Q: One arginine stands out on this target, a positive charge on a helix lined with leucines. The target is the DUF4351 domain-containing protein from Pseudomonadota, and the binder is a nanobody. Residues are counted sequentially along each chain.
Target sequence: QGIQQGIQQGIQQGIQQGRVEGRHEGEALLLARLLARRFGPLPDWVDQRLAQASDDELNSWGEAMLSAPTLAAVFSERQH
Starting nanobody: EVQLVESGGGLVQAGGSLRLSCVASGITIENDILAWYRQPPGNERDWVATIFEEFALYADSVKGRFTVSRDNAKNTLYLQMNSLEPEDTATYYCWDLDNQIWGQGTLVTVSS

This is the structural model for those sequences.
Amino acid sequence: QGIQQGIQQGIQQGIQQGRVEGRHEGEALLLARLLARRFGPLPDWVDQRLAQASDDELNSWGEAMLSAPTLAAVFSERQH
Amino acid sequence: EVQLVESGGGLVQAGGSLRLSCVASGITIENDILAWYRQPPGNERDWVATIFEEFALYADSVKGRFTVSRDNAKNTLYLQMNSLEPEDTATYYCWDLDNQIWGQGTLVTVSS
Repeated sequence: QGIQQGIQQGIQQGIQQGRVEGRHEGEALLLARLLARRFGPLPDWVDQRLAQASDDELNSWGEAMLSAPTLAAVFSERQH
Repeated sequence: EVQLVESGGGLVQAGGSLRLSCVASGITIENDILAWYRQPPGNERDWVATIFEEFALYADSVKGRFTVSRDNAKNTLYLQMNSLEPEDTATYYCWDLDNQIWGQGTLVTVSS
């Protein structure tokens, strides 16, 4: 409960304030919203994967999610 | 009828700027995931940028130079392209994920 509320508040603040670290966090939040919009509520492993993502991974997954047939396919090992 | 129509392409010198528009008709794009793609001559269509609400993602090759935006009152998606390079030469397409439709494309040629 508290973790979910803290995550949502941190998300909104990062987007609204444009902090120094906000660019990377903003991209991860957008990707999470895109994934949830397309595939429904996200399992916890997605949040963990996004939290540890590099910029290159976020970009690659942002492209893949537009056409991937499933949530798991977005995160395939050979994604470029 | 439902369609997306891109415009604003043309010939521009390297270092220049262009603003592309994608006007939607027959649908409302306000709550949709929208994207720009481009197809360089003789190559496959490449992702450029995605926008949902006020949030955007960009391909690494265009970050810092291109800005995607929308005007919901005009039902229009935009791509502001700055610091254009010859490698940006392509036909640019807008795409609506939620409705699964593509525009017809607008050609951008960047000369050196």
What does the nanobody do around that arginine?

A: The arginine is the target's R37. The binder's D98, in CDR3, forms a salt bridge with it, the backbone of N31 hydrogen-bonds to it, and I33 packs against it and L34. Nearby, the binder's F52 covers the target's L30, R33 and L34, while E53 pairs with R33. F55 and L57 lie on L30, and W95 and L97 on L66. Every structure and every binding outcome here is computed, not measured.

Q: Start with CDR2. Would F52K be a gain or a loss for binding to the target?

A: A loss, and a large one, in the prediction. F52 packs on the target's L30, R33 and L34. The model doesn't place K52 reliably, so its new contacts are unknown. A likely reason is that lysine gives up the aromatic ring and brings a positive charge towards R33. The baseline stays as it was.

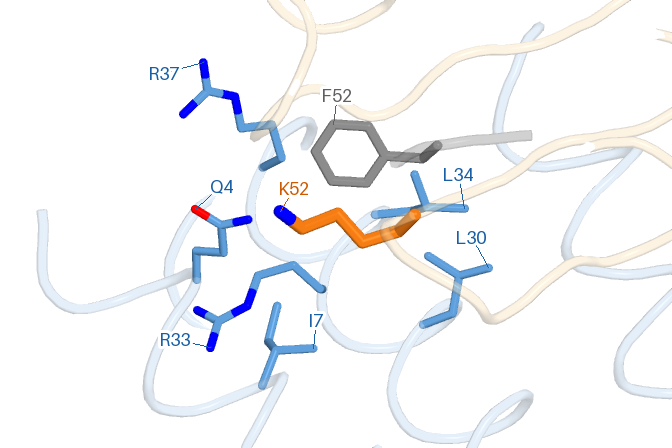
F52K in close-up, with the old side chain gray, the new one orange and target residues blue, among them L30, R33 and L34. Only one of the repeated predictions is pictured each time, with dashes for its possible hydrogen bonds; the text counts only contacts that most of the models share.

Q: What happens to binding in the I33T, L57F mutant, which changes CDR1 and CDR2 together?

A: It likely goes down, so the baseline is kept. I33 packs on L34 and R37 of the target, and L57 on E27 and L30. Neither replacement is placed with confidence. Threonine is smaller and more polar than isoleucine, which may suit L34 less well, but the pair can't be separated.

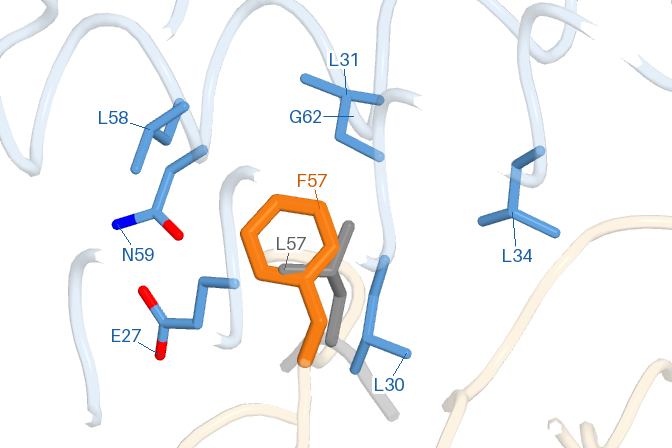
L57F in close-up, near the target's E27, L30 and N59.

Q: Is the effect of T50N, A56Y and L97F on affinity positive, negative, or null? The first two are in CDR2, the third in CDR3.

A: Negative, by prediction, and the baseline is unchanged. T50 packs on the target's L34, A56 only grazes L30, and L97 packs on L66. The new side chains have no dependable position. Two of them are much bulkier than what they replace, so crowding is possible, though no single mutation can be blamed.

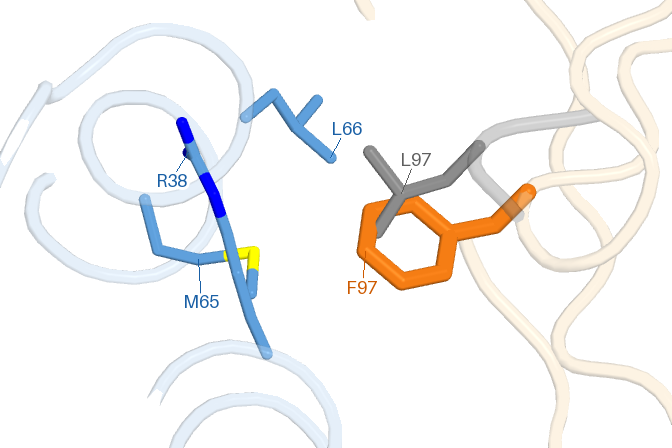
L97F in close-up, near the target's R38, M65 and L66.

Q: Will T50G, F55Y and L97Y let the binder engage the target more strongly?

A: No, the prediction is much less strongly, and the baseline holds. T50, F55 and L97 pack on the target's L34, L30 and L66 respectively, and the poses of their replacements are uncertain. Glycine has no side chain to cover L34, and each tyrosine brings a polar hydroxyl to a leucine. Those are plausible costs, but their shares are unknown.

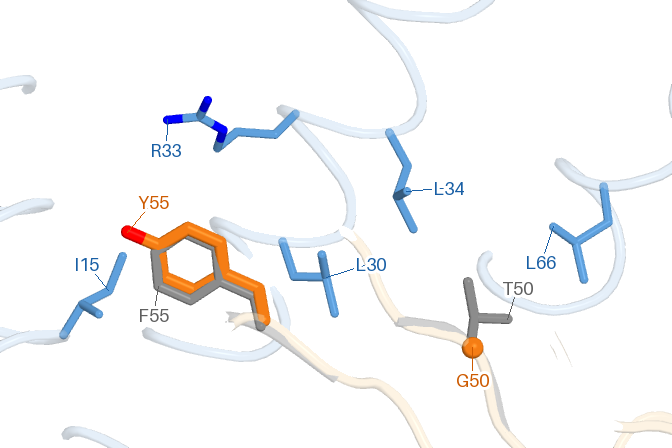
T50G and F55Y in close-up, laid onto the baseline's pose, with the target's L30, R33 and L34.

Q: Would I33V, F55Y and L57I, three modest swaps, be a gain or a loss for binding to the target?

A: A loss, predicted to be large, so nothing carries forward. The originals cover L34 and R37 (I33), L30 (F55), and E27 and L30 (L57). None of the new side chains is placed reliably. Valine is shorter than isoleucine and may fill less space by L34, but the model doesn't show which mutation costs most.

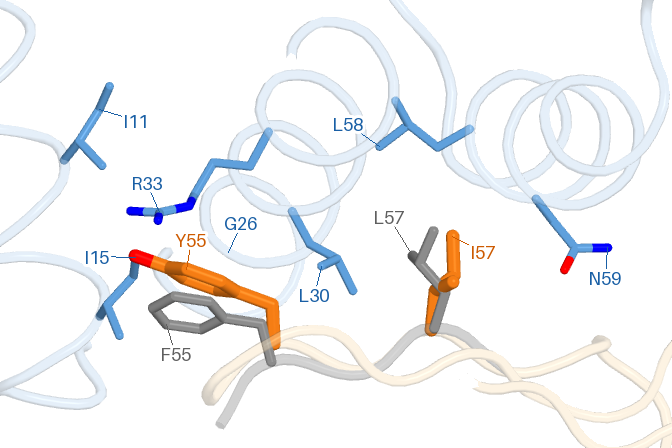
F55Y and L57I in close-up, laid onto the baseline's pose, with the target's I15, L30 and N59.

Q: What happens to binding in the D32E, A56G, L57M mutant?

A: It likely goes up, and this mutant becomes the baseline. M57 keeps L57's contacts with the target's E27 and L30 and adds L31. G56 still just brushes L30, as A56 did, while E32 loses the light contact D32 had with R37. Methionine's long, flexible side chain may explain the wider reach, though the gain belongs to all three mutations together.

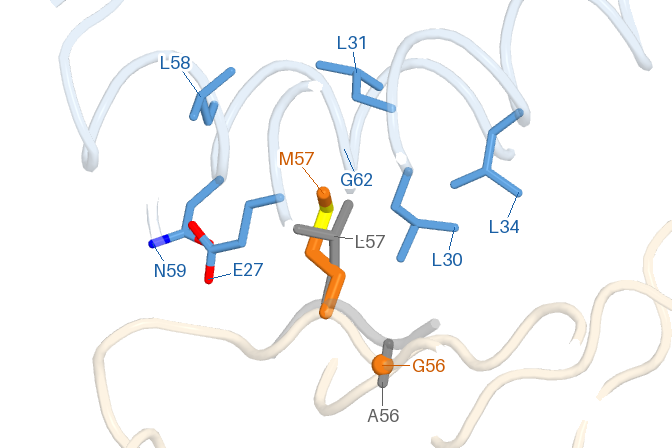
A56G and L57M in close-up, near the target's E27, L30 and L31.

Q: From that baseline, is the effect of F55Y with M57I on affinity positive, negative, or null?

A: Negative, by prediction, so F55 and M57 stay. Yet the contacts look broader: Y55 keeps the target's L30 and adds I11 and I15, while I57 keeps E27, L30 and L31 and adds G62. The contacts don't explain the result. Tyrosine's hydroxyl among greasy residues is one possible cost.

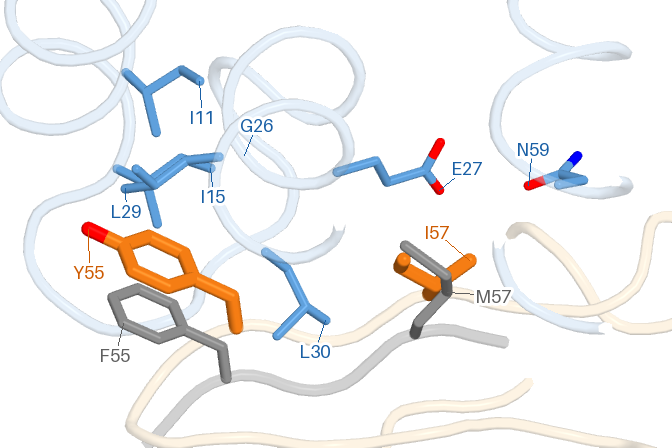
F55Y and M57I in close-up, near the target's I11, I15 and L30.

Q: Will F55M, on its own, let the binder engage the target more strongly?

A: Yes, more strongly, the prediction says, and M55 joins the baseline. F55 packs on the target's L30; M55 keeps that contact and adds R33. M57 loses L31 in exchange. Methionine is flexible and greasy, which may let it follow both the leucine and the carbon chain of the arginine.

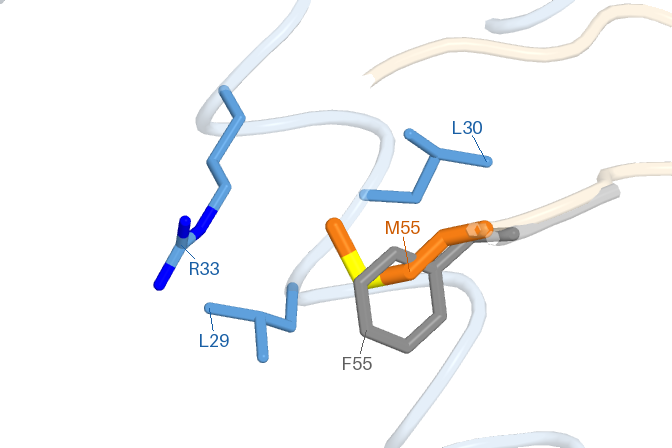
F55M in close-up, near the target's L29, L30 and R33.

Q: Would F52Y, G56F and L97I be a gain or a loss for binding to the target?

A: A loss, and a large one, as predicted; the baseline stands. F52 now covers the target's L30, R33, L34 and R37, but Y52 keeps only L30 and R33. I97 holds L66 and loses R38, while F56 lightly touches E27 as well as L30. Elsewhere, T50 drops L34 and W95 drops L66. The bulky F56 may push the loop out of place, but the three mutations can't be told apart.

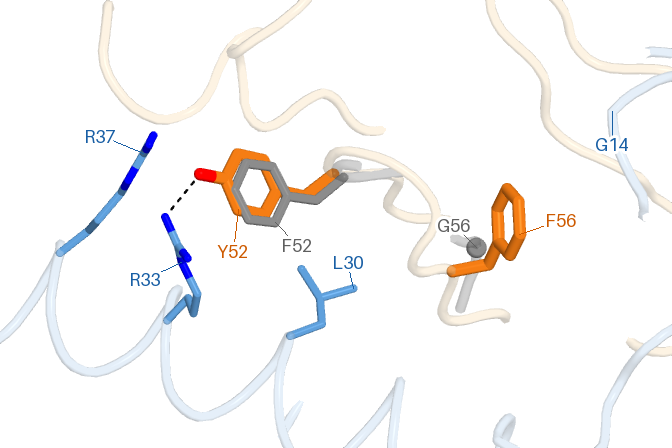
F52Y and G56F in close-up, the old binder laid onto the new pose, with the target's L30, R33 and R37.

Q: What happens to binding in the A35D, D98L mutant?

A: It likely goes down, by a lot, and the baseline is retained. D98 has a salt bridge with the target's R37, and A35 sits lightly against L66. Neither new side chain is placed with confidence. Leucine can't pair with an arginine's charge, and aspartate puts a charge near a greasy leucine, so both may contribute.

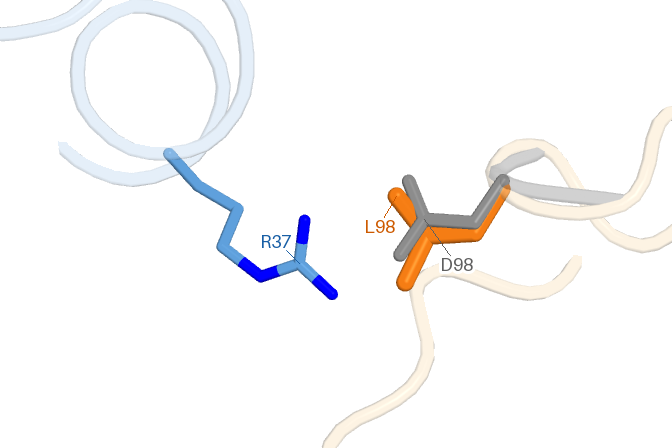
D98L in close-up, laid onto the baseline's pose, with the target's R37.

Q: Is the effect of E32Q, Y58G and L97M on affinity positive, negative, or null?

A: Negative, in the prediction, and the baseline is unchanged. The contacts say little about why. M97 still packs on the target's R38 and L66, G58 still skims E27 and N59, and M57 even gains L30. Q32 loses E32's faint touch on R37. Giving up a negative charge near that arginine may matter, but this is a tentative reading of a triple mutant.

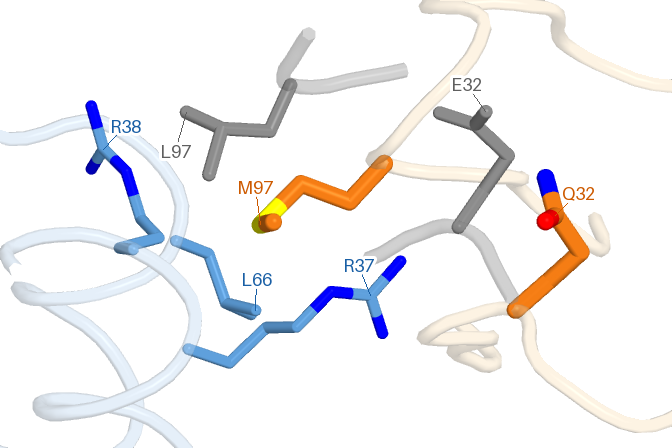
E32Q and L97M in close-up, near the target's R37, R38 and L66.

Q: Will G56P, a single mutation in CDR2, let the binder engage the target more strongly?

A: No, less strongly, according to the prediction, so G56 remains. P56 brushes the target's L30 just as G56 does. The changes are around it: M57 gains L30 and the backbone of Y58 hydrogen-bonds to N59, but Y37 loses L66 and D60 loses its hydrogen bond to N59. Proline is rigid where glycine is flexible, which may shift the loop.

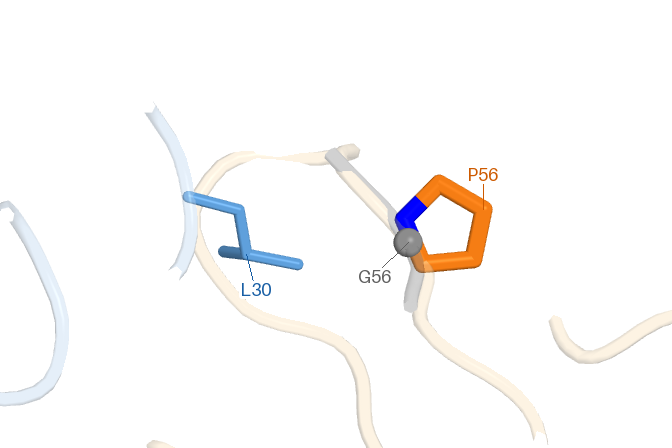
G56P in close-up, near the target's L30.

Q: Would F52V be a gain or a loss for binding to the target?

A: A loss, predicted to be large, and F52 stays in the baseline. Phenylalanine packs on the target's L30, R33, L34 and R37, whereas V52 has no reliable position. Valine is greasy too, so greasiness alone seems insufficient; it is probably too small to cover what the ring covers.

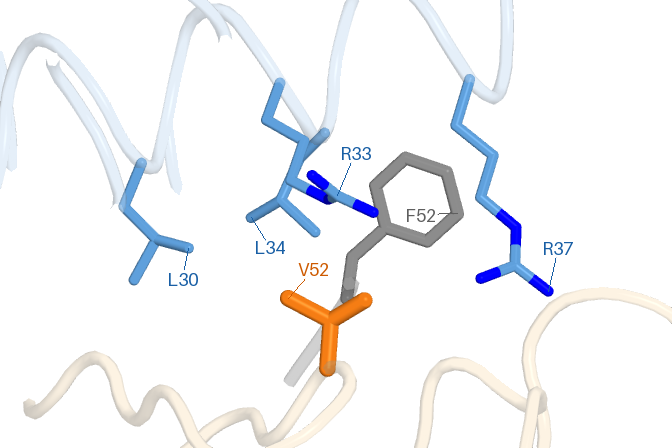
F52V in close-up, near the target's L30, R33, L34 and R37.

Q: What happens to binding in the I33M variant?

A: It likely goes down, and steeply, so I33 is kept. M33 holds the target's L34 and R37 and adds M65. W47 also gains G62, and M57 gains L30 and L31. But T50 loses L34, and F52 loses L30 and R33. The longer side chain probably crowds its neighbors, costing more than it adds.

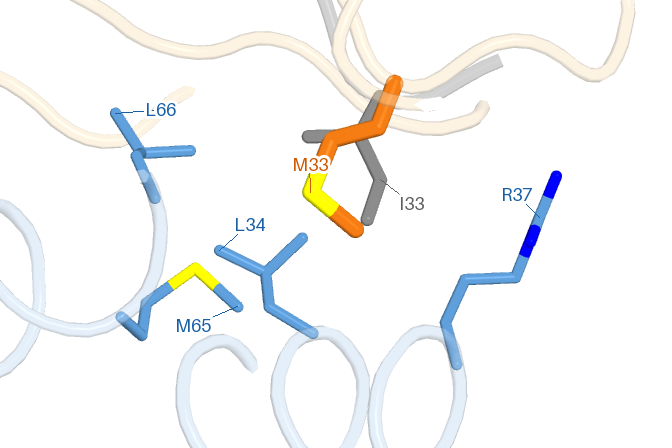
I33M in close-up, near the target's L34, R37 and M65.

Q: Is the effect of N31H, T50K and E53R on affinity positive, negative, or null?

A: Negative, and strongly so, by prediction; the baseline holds. N31's backbone hydrogen-bonds to the target's R37, T50 packs on L34, and E53 has a salt bridge with R33. The replacements can't be placed confidently. E53R would set one positive charge against another, a likely cost, though the other two mutations may add to it.

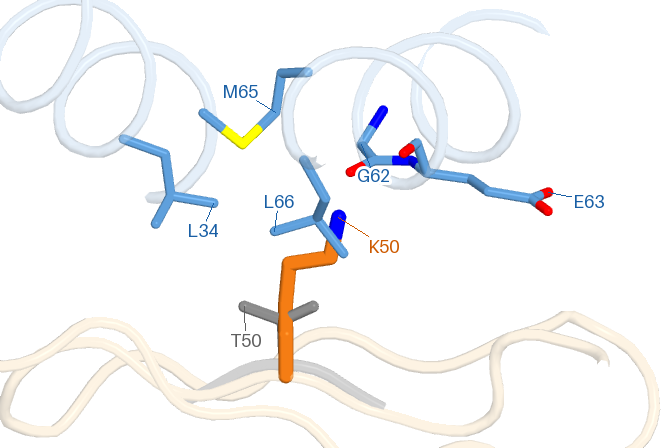
T50K in close-up, laid onto the baseline's pose, with the target's L34, E63 and L66.

Q: Will F52L with L97E let the binder engage the target more strongly?

A: No, much less strongly, the prediction says, and the baseline is untouched. F52 packs on the target's L30, R33, L34 and R37, and L97 on R38 and L66. Neither new side chain has a trustworthy pose. Leucine lacks the aromatic ring, and glutamate places a charge by L66, even if R38 might welcome it. The two effects remain entangled.

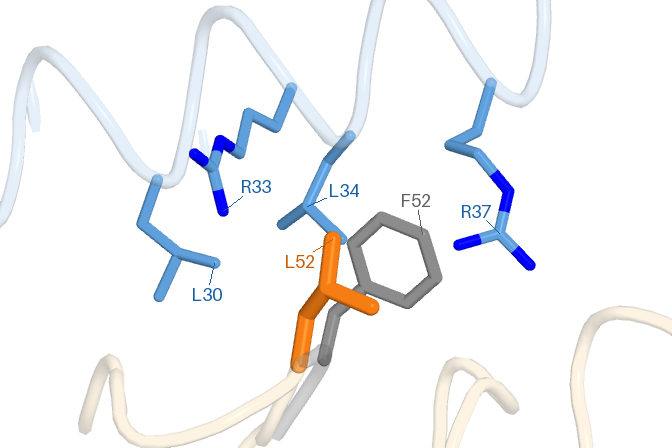
F52L in close-up, near the target's L30, R33, L34 and R37.

Q: Would E54G with Y58T be a gain or a loss for binding to the target?

A: A gain, in the prediction, and both mutations enter the baseline. Position 54 has no steady target contact before or after, and T58 skims E27 and N59 as Y58 did. Nearby, M57 gains the target's L30, and D60 now packs on N59, with a backbone hydrogen bond replacing its earlier one. The smaller side chains may let the loop settle better, but the contacts don't show which mutation helps.

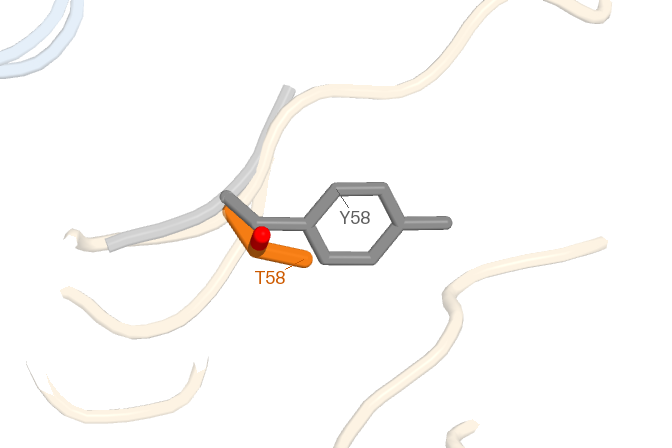
Y58T in close-up, with no target residue close enough to be drawn.

Q: What happens to binding in the F52V, E53Y mutant?

A: It likely goes down, again by a lot, and the baseline remains. F52 covers the target's L30, R33, L34 and R37, and E53 pairs with R33; the new side chains are not placed reliably. Valine is small for that patch, and tyrosine has no negative charge to offer R33. Either loss could hurt.

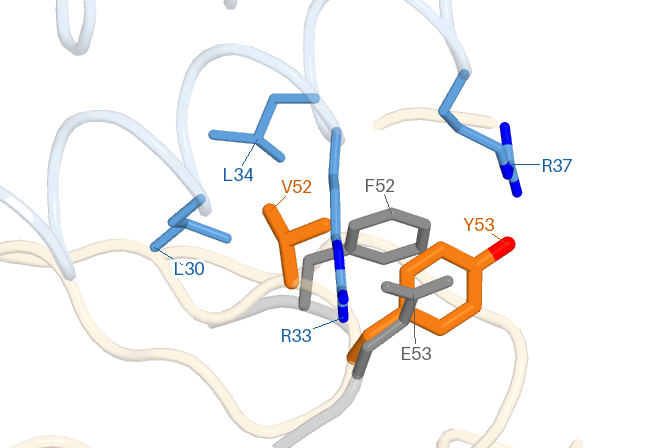
F52V and E53Y in close-up, laid onto the baseline's pose, with the target's L30, R33, L34 and R37.

Q: Which design is best after all that?

A: The baseline carrying D32E, E54G, F55M, A56G, L57M and Y58T, predicted to bind far better than the start.
Final nanobody: EVQLVESGGGLVQAGGSLRLSCVASGITIENEILAWYRQPPGNERDWVATIFEGMGMTADSVKGRFTVSRDNAKNTLYLQMNSLEPEDTATYYCWDLDNQIWGQGTLVTVSS

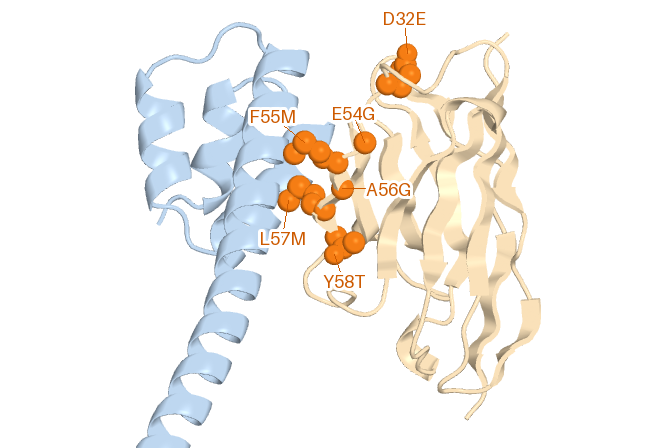
The whole final complex, target pale blue and binder pale orange, with the side chains that differ from the start as orange spheres.

Q: So what does this target want from a binder?

A: The predictions favor a greasy surface framed by negative charges. At position 52 they favor phenylalanine over the target's L30, R33, L34 and R37: lysine and valine each fail alone, and tyrosine and leucine fare badly in combinations. Position 33 favors isoleucine against L34 and R37. Methionine there is costly by itself; threonine and valine appear only in losing combinations.

Positions 55 and 57 favor flexible, greasy side chains around L30. F55M helps alone, while L57M helps only as part of a group. Position 56 favors something small, and proline is a predicted loss by itself.

For charge, keep E53 facing R33 and D98 facing R37; replacing either goes with a large predicted loss, though always alongside other mutations. L97, on R38 and L66, is best left alone, as is T50 on L34, with the same doubt. D60 sits near the target's D56, two like charges, yet it also contacts N59, and no mutation tests it. Above all, avoid positive charge facing the arginines, and don't assume that more contacts mean stronger predicted binding.